Designing a nanobody against a bacterial peptidoglycan-binding protein

The target is a peptidoglycan-binding protein from an Alphaproteobacteria bacterium, possibly just one domain of it. Its binding site is largely helical and mixes hydrophobic and charged side chains. Nothing here comes from an assay: all structures and effects on binding are a model's predictions.

Target: MRTDWDKAIEFVLKMEGEYTLDPDDPGGETMYGISKKAYPSINIKSLTIDEAKAIYLRDYWIPCNCDDLPTAFAVCVFDTAVNMGTGKAKRMLQMALDVEVDGIIGSETLSAASRAGRSRVRKYLALRLAEYARIMATNINLLKYSLNWSYRVLHLMDTVN

Starting nanobody: QVQLVESGGGLVQAGGSLRLSCAASGSSFSKYNIGWYRQAPGKQRDFLAVITNKGKAHYADSVKGRFTISRDNAKNTAYLQMNSLKVEDTAVYYCAAIDQQFPPEEYWGQGTQVTVSS

Computed backbone of the complex, before any changes:
């Protein structure tokens, strides 16, 4: 049986791919999207997919309260947390829901998410695109990723639609 | 702060079952996520299962369908029911309590040996 976690982690792993070492990537070498900068004690080159899934579950899925969110938000928030960090992902959800933006996914945020329709999911993804534009304006070297980032948001919309 | 003690390990024949317990001392057991891990000699510690403070369980693919994690907050105890045991399940089994506050903190038990014979 396919859970929300199964759907979300499958998407992330598809988007992150396997081993890379991009000199322009401030995270350094990565495997399954797990970077040496974020996890300096991990041997990235030998990281298994099961180890990567365990890291994503512990450090992204659970801290973002994704088990308590409706499916579309759970997948969107999880993928955004993987890409931009858990704090931004949670605050962006609160902005999309027009609730207090404090980064704490509590009863007010969860209630708003349960009542929200597709327009709020689209707003979440629009806010994510706006954040990419801000990031590229701050660091022009990242402009080369703009097409990949756009594709990721479009695939995410297809996945949660 | 929390202290954890695992129990229920031992020798079992392949195909058999064991139930591990993770007993917590101290207050606030209900706030922690509880995880089970194992480590075979010469290998890294593997994640097996976690149950969140709201009771949602997640499993590693290698044990899904054979292992079940549960918790009883009234008894300050978490459990790992292990069925259809295989020789490759032989390891020291550890529980961990995970505080989701920032920074997250982990508290570990001492481990209990599980040996599966053919």
């Amino acid at each position: 049986m396919r859970t929300d976690w199964d759907k979300a982690i499958e998407f992330v792993l598809k988007m992150e791919g396997e081993y890379t070492l991009d000199p322009d990537d401030p995270g350094g070498e990565t495997m399954y999207g797990i970077s040496k900068k974020a996890y300096p004690s991990i041997n990235i080159k030998s990281l298994t997919i099961d180890e990567a899934k365990a890291i994503y579950l512990r450090d992204y899925w659970i801290p973002c309260n994704c088990d308590d969110l409706p499916t579309a938000f759970a997948v969107c928030v999880f993928d955004t947390a993987v890409n931009m960090g858990t704090g931004k992902a949670k605050r962006m959800l609160q902005m999309a829901l027009d609730v207090e933006v404090d980064g704490i996914i509590g009863s007010e945020t969860l209630s708003a998410a349960s009542r929200a329709g597709r327009s709020r999911v689209r707003k979440y993804l629009a806010l994510r695109l706006a954040e990419y534009a801000r990031i590229m304006a701050t660091n022009i070297n990242l402009l080369k990723y703009s097409l990949n980032w756009s594709y990721r948001v479009l695939h995410l919309m297809d996945t949660v639609n | 702060q929390v202290q954890l003690v695992e129990s229920g390990g031992g020798l079992v024949q392949a195909g058999g079952s064991l139930r591990l317990s993770c007993a917590a001392s101290g207050s606030s057991f209900s706030k922690y996520n509880i995880g089970w891990y194992r480590q075979a000699p010469g290998k890294q510690r593997d994640f097996l299962a976690v149950i969140t403070n709201k009771g949602k369980a997640h499993y590693a693919d290698s044990v899904k369908g054979r292992f079940t994690i549960s918790r009883d907050n009234a008894k300050n105890t978490a459990y790992l029911q292990m069925n259809s045991l295989k020789v490759e399940d032989t390891a020291v089994y550890y529980c961990a309590a995970i505080d989701q506050q920032f920074p997250p903190e982990e508290y570990w038990g001492q481990g209990t040996q599980v040996t599966v014979s053919s």

Numbering runs sequentially along each chain, with no antibody scheme. Initially, the nanobody's framework F47 lies against target A54 and L57, its CDR2 loop reaches W5, L57, I62, D67 and D68, and its CDR3 loop meets R58 and I62. All mutations are in the nanobody, and each design is built on and compared with the reference, the best design so far.

1. Would I to M at position 98 and E to L at position 106, both in CDR3, change binding? I98 has no lasting contact, while E106 forms a salt bridge with target R58. Yes, predicted binding is stronger, and this becomes the reference. M98 packs against R58 and L106 grazes it. Nanobody F102 gains target P63 and T86, while Q100 leaves target I62. Covering arginine's hydrocarbon stem may outweigh an exposed salt bridge, though neither mutation can be credited alone.

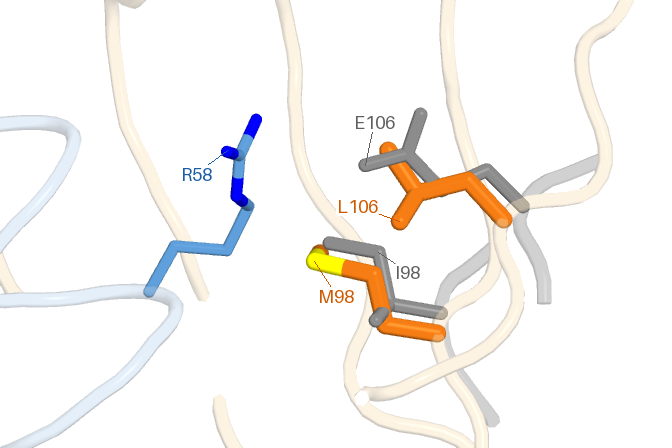
I to M at position 98 and E to L at position 106 beside target R58, with old side chains gray, new ones orange and target residues blue. Dashes in these pictures mark polar contacts in a single prediction; the text follows the consensus of the predictions, so the two can differ.

2. How does Q to N at position 100 rate: helpful, harmful or neutral? This CDR3 glutamine now has no consistent partner. The mutation helps in the model and is kept. N100 brushes target I62 and P63, while nanobody F102 loses P63. The shorter amide may fit better, but such light contacts explain little.

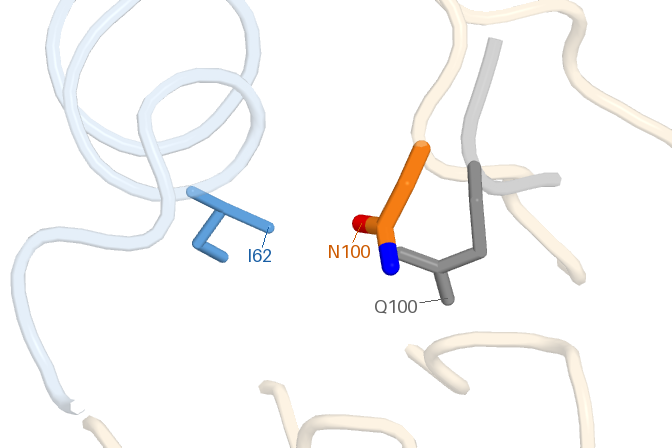
Q to N at position 100, with target I62.

3. Are K to Y at position 56 and F to W at position 102 harmful or helpful? K56, in CDR2, rests on target D67, and F102, in CDR3, on target D59 and T86. They are predicted to be very harmful. The model cannot place the nanobody reliably, so either lost charge or added bulk could be responsible.

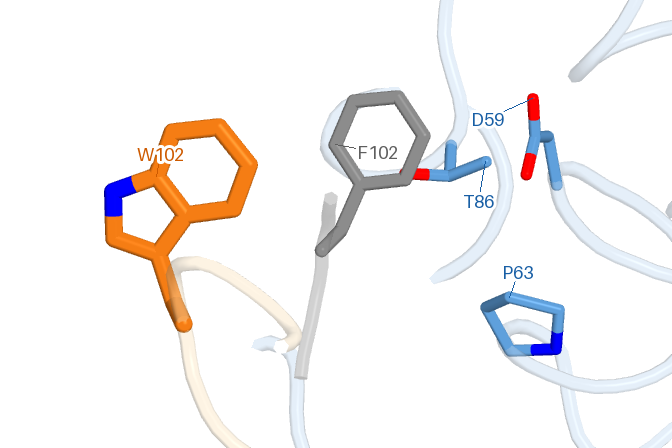
F to W at position 102, superimposed beside target D59, P63 and T86.

4. Do H to R at position 58, N to S at 100, F to Y at 102 and P to L at 104 compromise binding? H58, in CDR2, packs against target W5, L57 and D67 and hydrogen-bonds to D67. In CDR3, N100 brushes target I62 and P63, F102 meets D59 and T86, and P104 meets R58. Yes, predicted binding suffers badly. The nanobody docks differently: its new arginine pairs with target D102, L104 lies among target K88, R91, M92, M95 and E131, and S100 and Y102 find no steady partner. The new contacts apparently cannot replace the original fit.

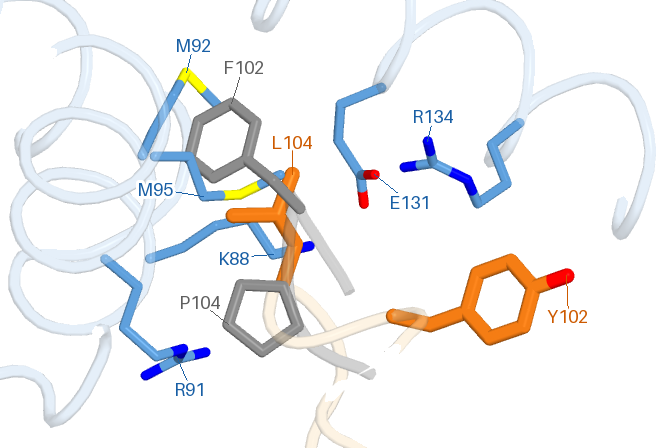
P to L at position 104 and F to Y at position 102, superimposed beside target K88, R91, M92, M95, E131 and R134.

5. Is binding impaired by H to L at position 58 alone? The histidine touches target W5 and L57 and hydrogen-bonds to D67. Yes, it is severely impaired in the model, which finds no dependable docking. Leucine offers neither a flat ring nor a side-chain hydrogen bond, and this spot probably needs both.

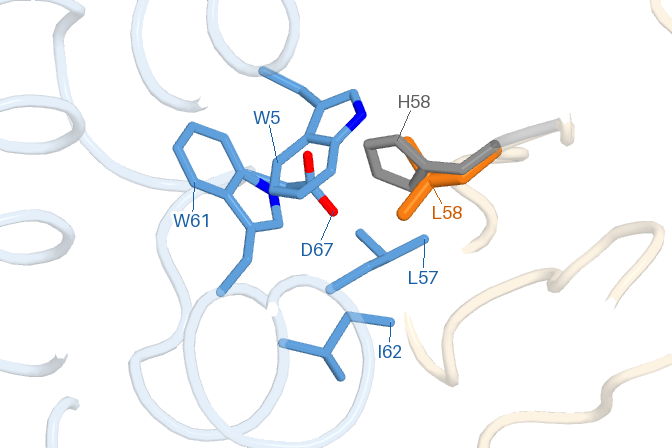
H to L at position 58, superimposed beside target W5, L57, W61, I62 and D67.

6. Are F to S at position 102 and P to Y at position 104 deleterious? These CDR3 residues cover target D59 and T86, and target R58, respectively. Yes, they are predicted to be deleterious. Neither replacement holds a contact, so lost packing is the likely cost.

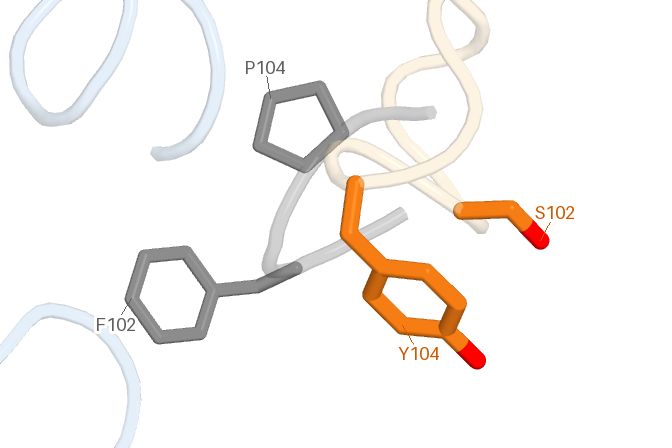
F to S at position 102 and P to Y at position 104, superimposed, with no target residue drawn.

7. Would T to V at position 52, K to H at 54, Q to V at 101 and F to L at 102 alter binding? In CDR2, T52 rests on target I62 and K54 pairs with D68. In CDR3, Q101 grazes target P63 and F102 meets D59 and T86. Yes, computed binding is much weaker, with no trustworthy placement. Losing the positive charge beside D68 may contribute, but the four mutations cannot be separated.

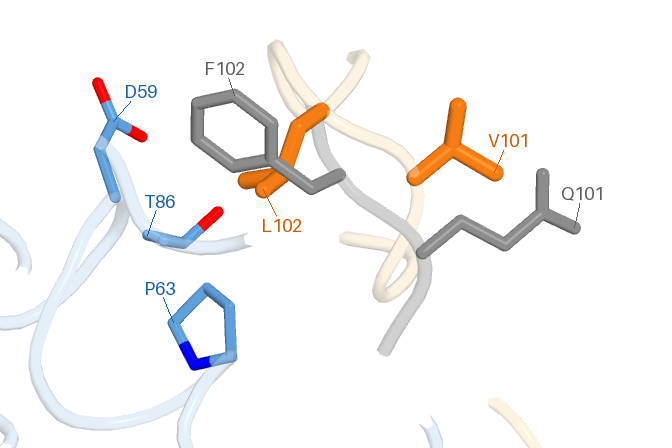
F to L at position 102 and Q to V at position 101, with target D59, P63 and T86.

8. How do T to K at position 52, N to Q at 100, F to P at 102 and P to S at 104 rate? The old residues touch, in order, target I62, I62 and P63 lightly, D59 and T86, and R58. They hurt greatly in the prediction. K52 gains a salt bridge to target D67, but nanobody K54 loses its bridge to D68. Q100 has no steady contact, P102 meets target P63, and S104 hydrogen-bonds to the target backbone at R58. The added polar contacts seem a poor exchange for those lost.

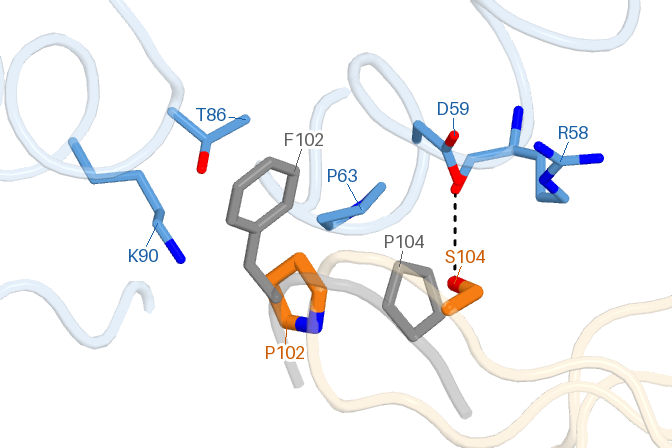
F to P at position 102 and P to S at position 104, with target R58, D59, P63, T86 and K90.

9. Are T to E at position 52, K to R at 54, F to D at 102 and L to V at 106 harmful or helpful? T52 contacts target I62, K54 pairs with D68, F102 covers D59 and T86, and L106 lies against R58. The model finds them harmful. R54 keeps the salt bridge and D102 hydrogen-bonds to target T86, but V106 scarcely reaches target R58, and E52 brings negative charge near target D67. Repulsion and thinner packing are plausible causes.

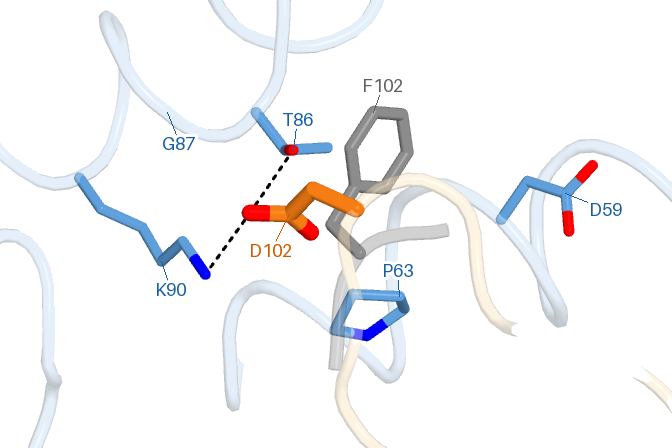
F to D at position 102, with target D59, P63, T86, G87 and K90.

10. Does L to H at position 106 compromise binding? This CDR3 leucine rests against target R58. Yes, the predicted loss is large. Histidine still packs there, so the contacts do not explain it. Perhaps a polar ring suits the arginine's stem less well than leucine.

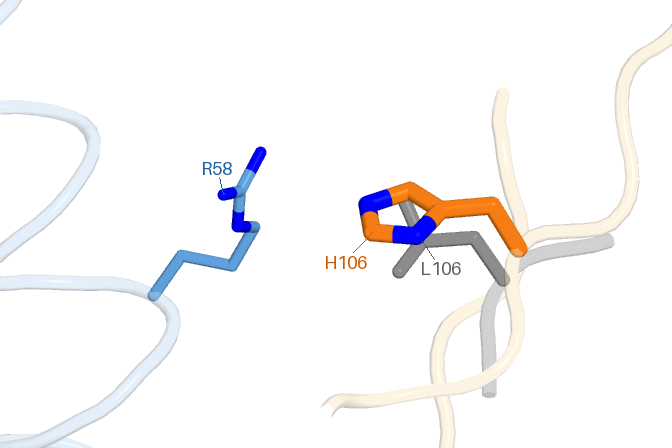
L to H at position 106, with target R58.

11. Is binding impaired by K to R at position 56 and H to Y at position 58? Both CDR2 residues touch target D67, and H58 also meets W5 and L57. Yes, modelled binding is heavily impaired. Y58 keeps those partners and adds a hydrogen bond to target W61, while R56 only skims target T3 and D67. The contacts offer no clear cause, though the larger ring may displace the loop.

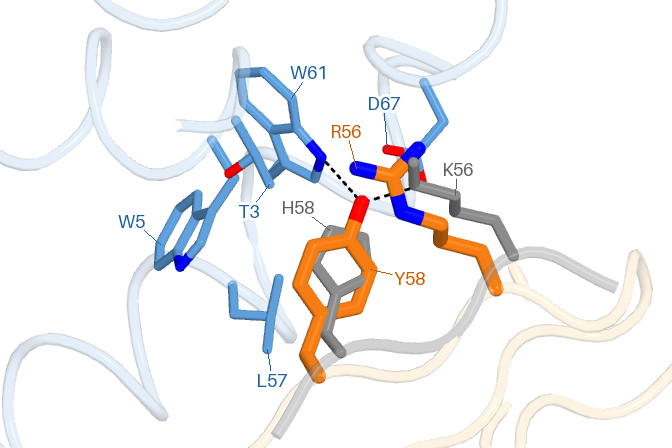
H to Y at position 58 and K to R at position 56, with target T3, W5, L57, W61 and D67.

12. Are S to D at position 28, K to R at 54 and 56, and P to G at 104 deleterious? S28, in CDR1, has no steady contact, K54 pairs with target D68, K56 rests on D67, and P104 on R58. No, they are predicted to be highly advantageous, and all four carry forward. Both arginines form salt bridges with D68, G104 hydrogen-bonds through its backbone to target D59, and D28 stays uninvolved. Nanobody N33 gains target I62, M98 gains P63 and N100 hydrogen-bonds to N65, although F102 leaves T86. Better charge pairing and a more pliable CDR3 may share the credit.

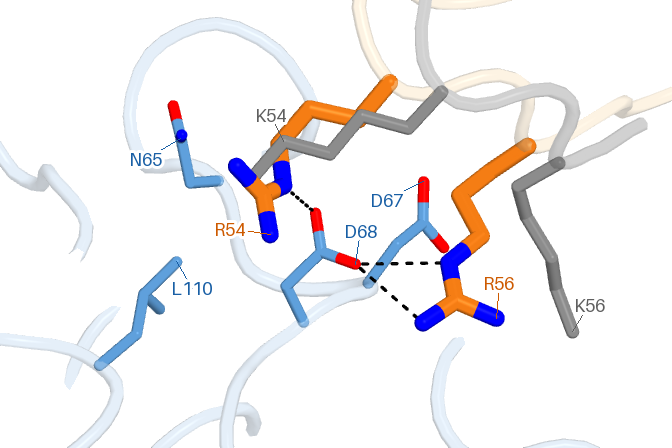
K to R at positions 54 and 56, with target N65, D67, D68 and L110.

13. Would R to L at position 56 change binding? This CDR2 arginine lies on target D67 and pairs with D68. Yes, predicted binding is far weaker. Leucine still touches D67, but the salt bridge disappears, as does nanobody N100's hydrogen bond to target N65. This acidic patch seems to need positive charge as well as packing.

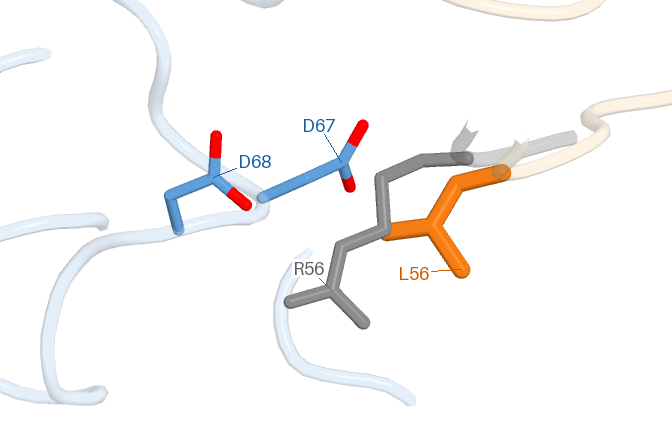
R to L at position 56, with target D67 and D68.

14. How do R to K at position 56, A to T at 57, M to Q at 98 and D to T at 99 rate? R56 engages target D67 and D68, M98 covers target R58 and P63, and the other two lack steady partners. They hurt, according to the model. K56 retains both contacts and neither threonine gains any, while Q98 swaps its packing for a hydrogen bond to the target backbone at R58. Lost hydrophobic contact is a plausible but unisolated cause.

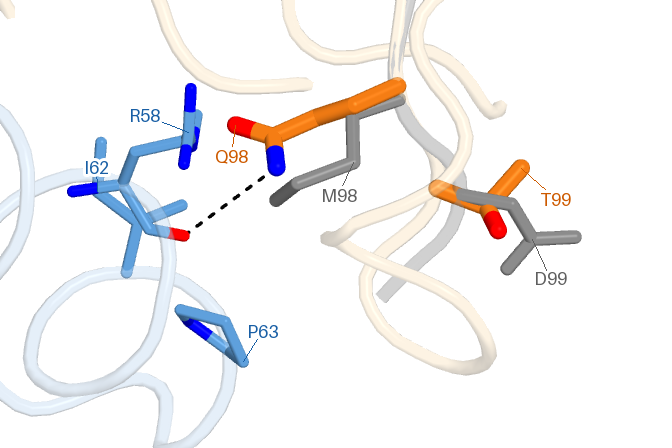
M to Q at position 98 and D to T at position 99, with target R58, I62 and P63.

15. Is T to R at position 52 harmful or helpful? This CDR2 threonine sits against target I62. The mutation is computed to be very harmful, leaving no credible docking. Despite the nearby aspartates, a long charged side chain probably fits poorly, consistent with the designs carrying lysine or glutamate here.

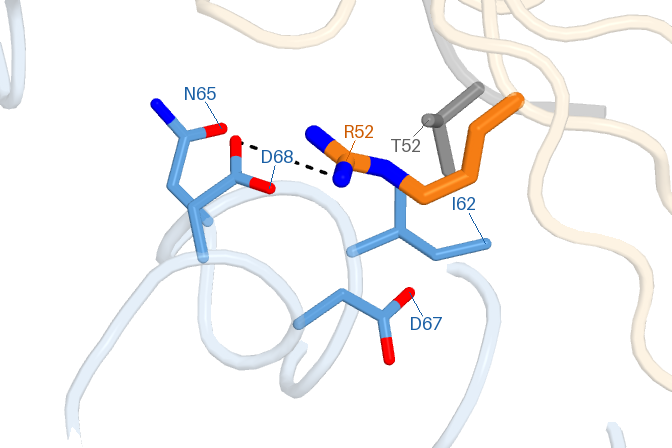
T to R at position 52, with target I62, N65, D67 and D68.

16. Do R to K at position 56, M to I at 98, G to P at 104 and L to E at 106 compromise binding? R56 engages target D67 and D68, M98 covers R58 and P63, G104 bonds to D59, and L106 rests on R58. Yes, these returns to starting residues weaken predicted binding. E106 regains its salt bridge and P104 packs against target R58 and D59, but I98 only grazes R58 and K56 loses D68. The hydrogen bonds to target D59 and N65 also vanish. One restored bridge apparently cannot offset these losses.

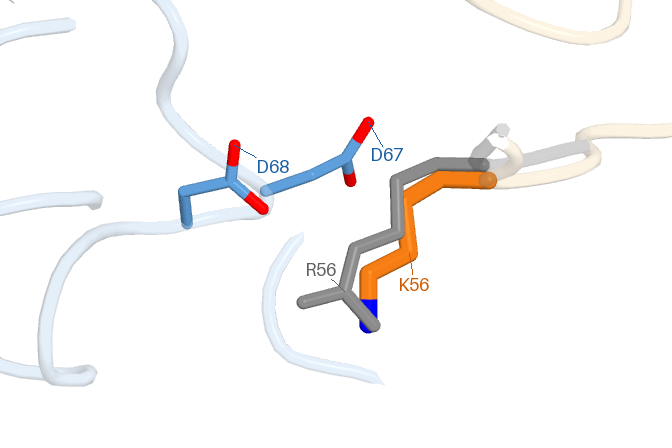
R to K at position 56, with target D67 and D68.

17. Is binding impaired by N to T at position 100? This CDR3 asparagine packs against target I62 and P63 and hydrogen-bonds to N65. Yes, it is sharply impaired in the model. T100 holds no contact, and nanobody N33 and M98 lose target I62 and P63, respectively. Asparagine's particular reach and amide group may seat the surrounding loops.

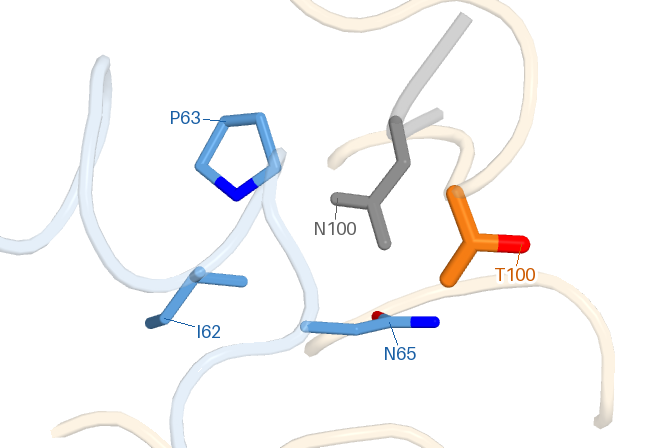
N to T at position 100, with target I62, P63 and N65.

Design 12 is the best overall, with a confidently modelled interface and far better predicted binding than the start. It carries D28, R54, R56, M98, N100, G104 and L106.

Final nanobody: QVQLVESGGGLVQAGGSLRLSCAASGSDFSKYNIGWYRQAPGKQRDFLAVITNRGRAHYADSVKGRFTISRDNAKNTAYLQMNSLKVEDTAVYYCAAMDNQFPGELYWGQGTQVTVSS

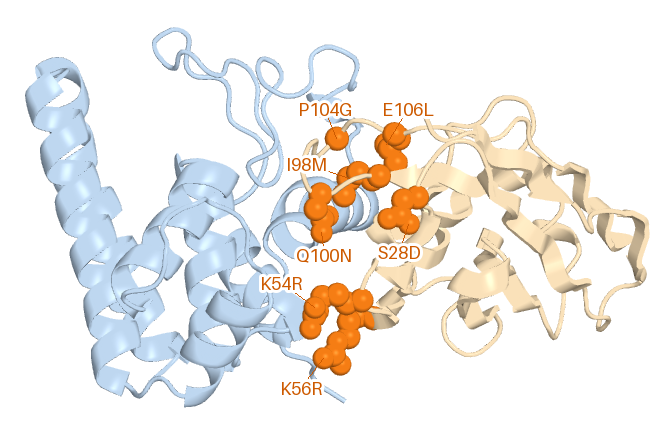
The final complex, with the target pale blue, the nanobody pale orange and side chains that differ from the start as orange spheres.

What does this target want from a binder? In CDR2, the predictions favor positive side chains at 54 and 56 facing target D67 and D68, arginines in the best design. They favor histidine at 58 against target W5, L57 and D67, and compact threonine at 52 against I62, with framework F47 remaining on A54 and L57. In CDR3, they favor hydrophobic M98 and L106 along target R58 and asparagine at 100 bridging I62, P63 and N65. G104 offers its backbone to target D59, though its contribution is never isolated.

The predictions argue against long charged residues at 52, leucine at 56 or 58, threonine at 100 and histidine at 106. Every design replacing F102 also fares worse, always alongside other mutations. An extra salt bridge or hydrogen bond is no guarantee of better predicted binding when it disturbs the surrounding fit.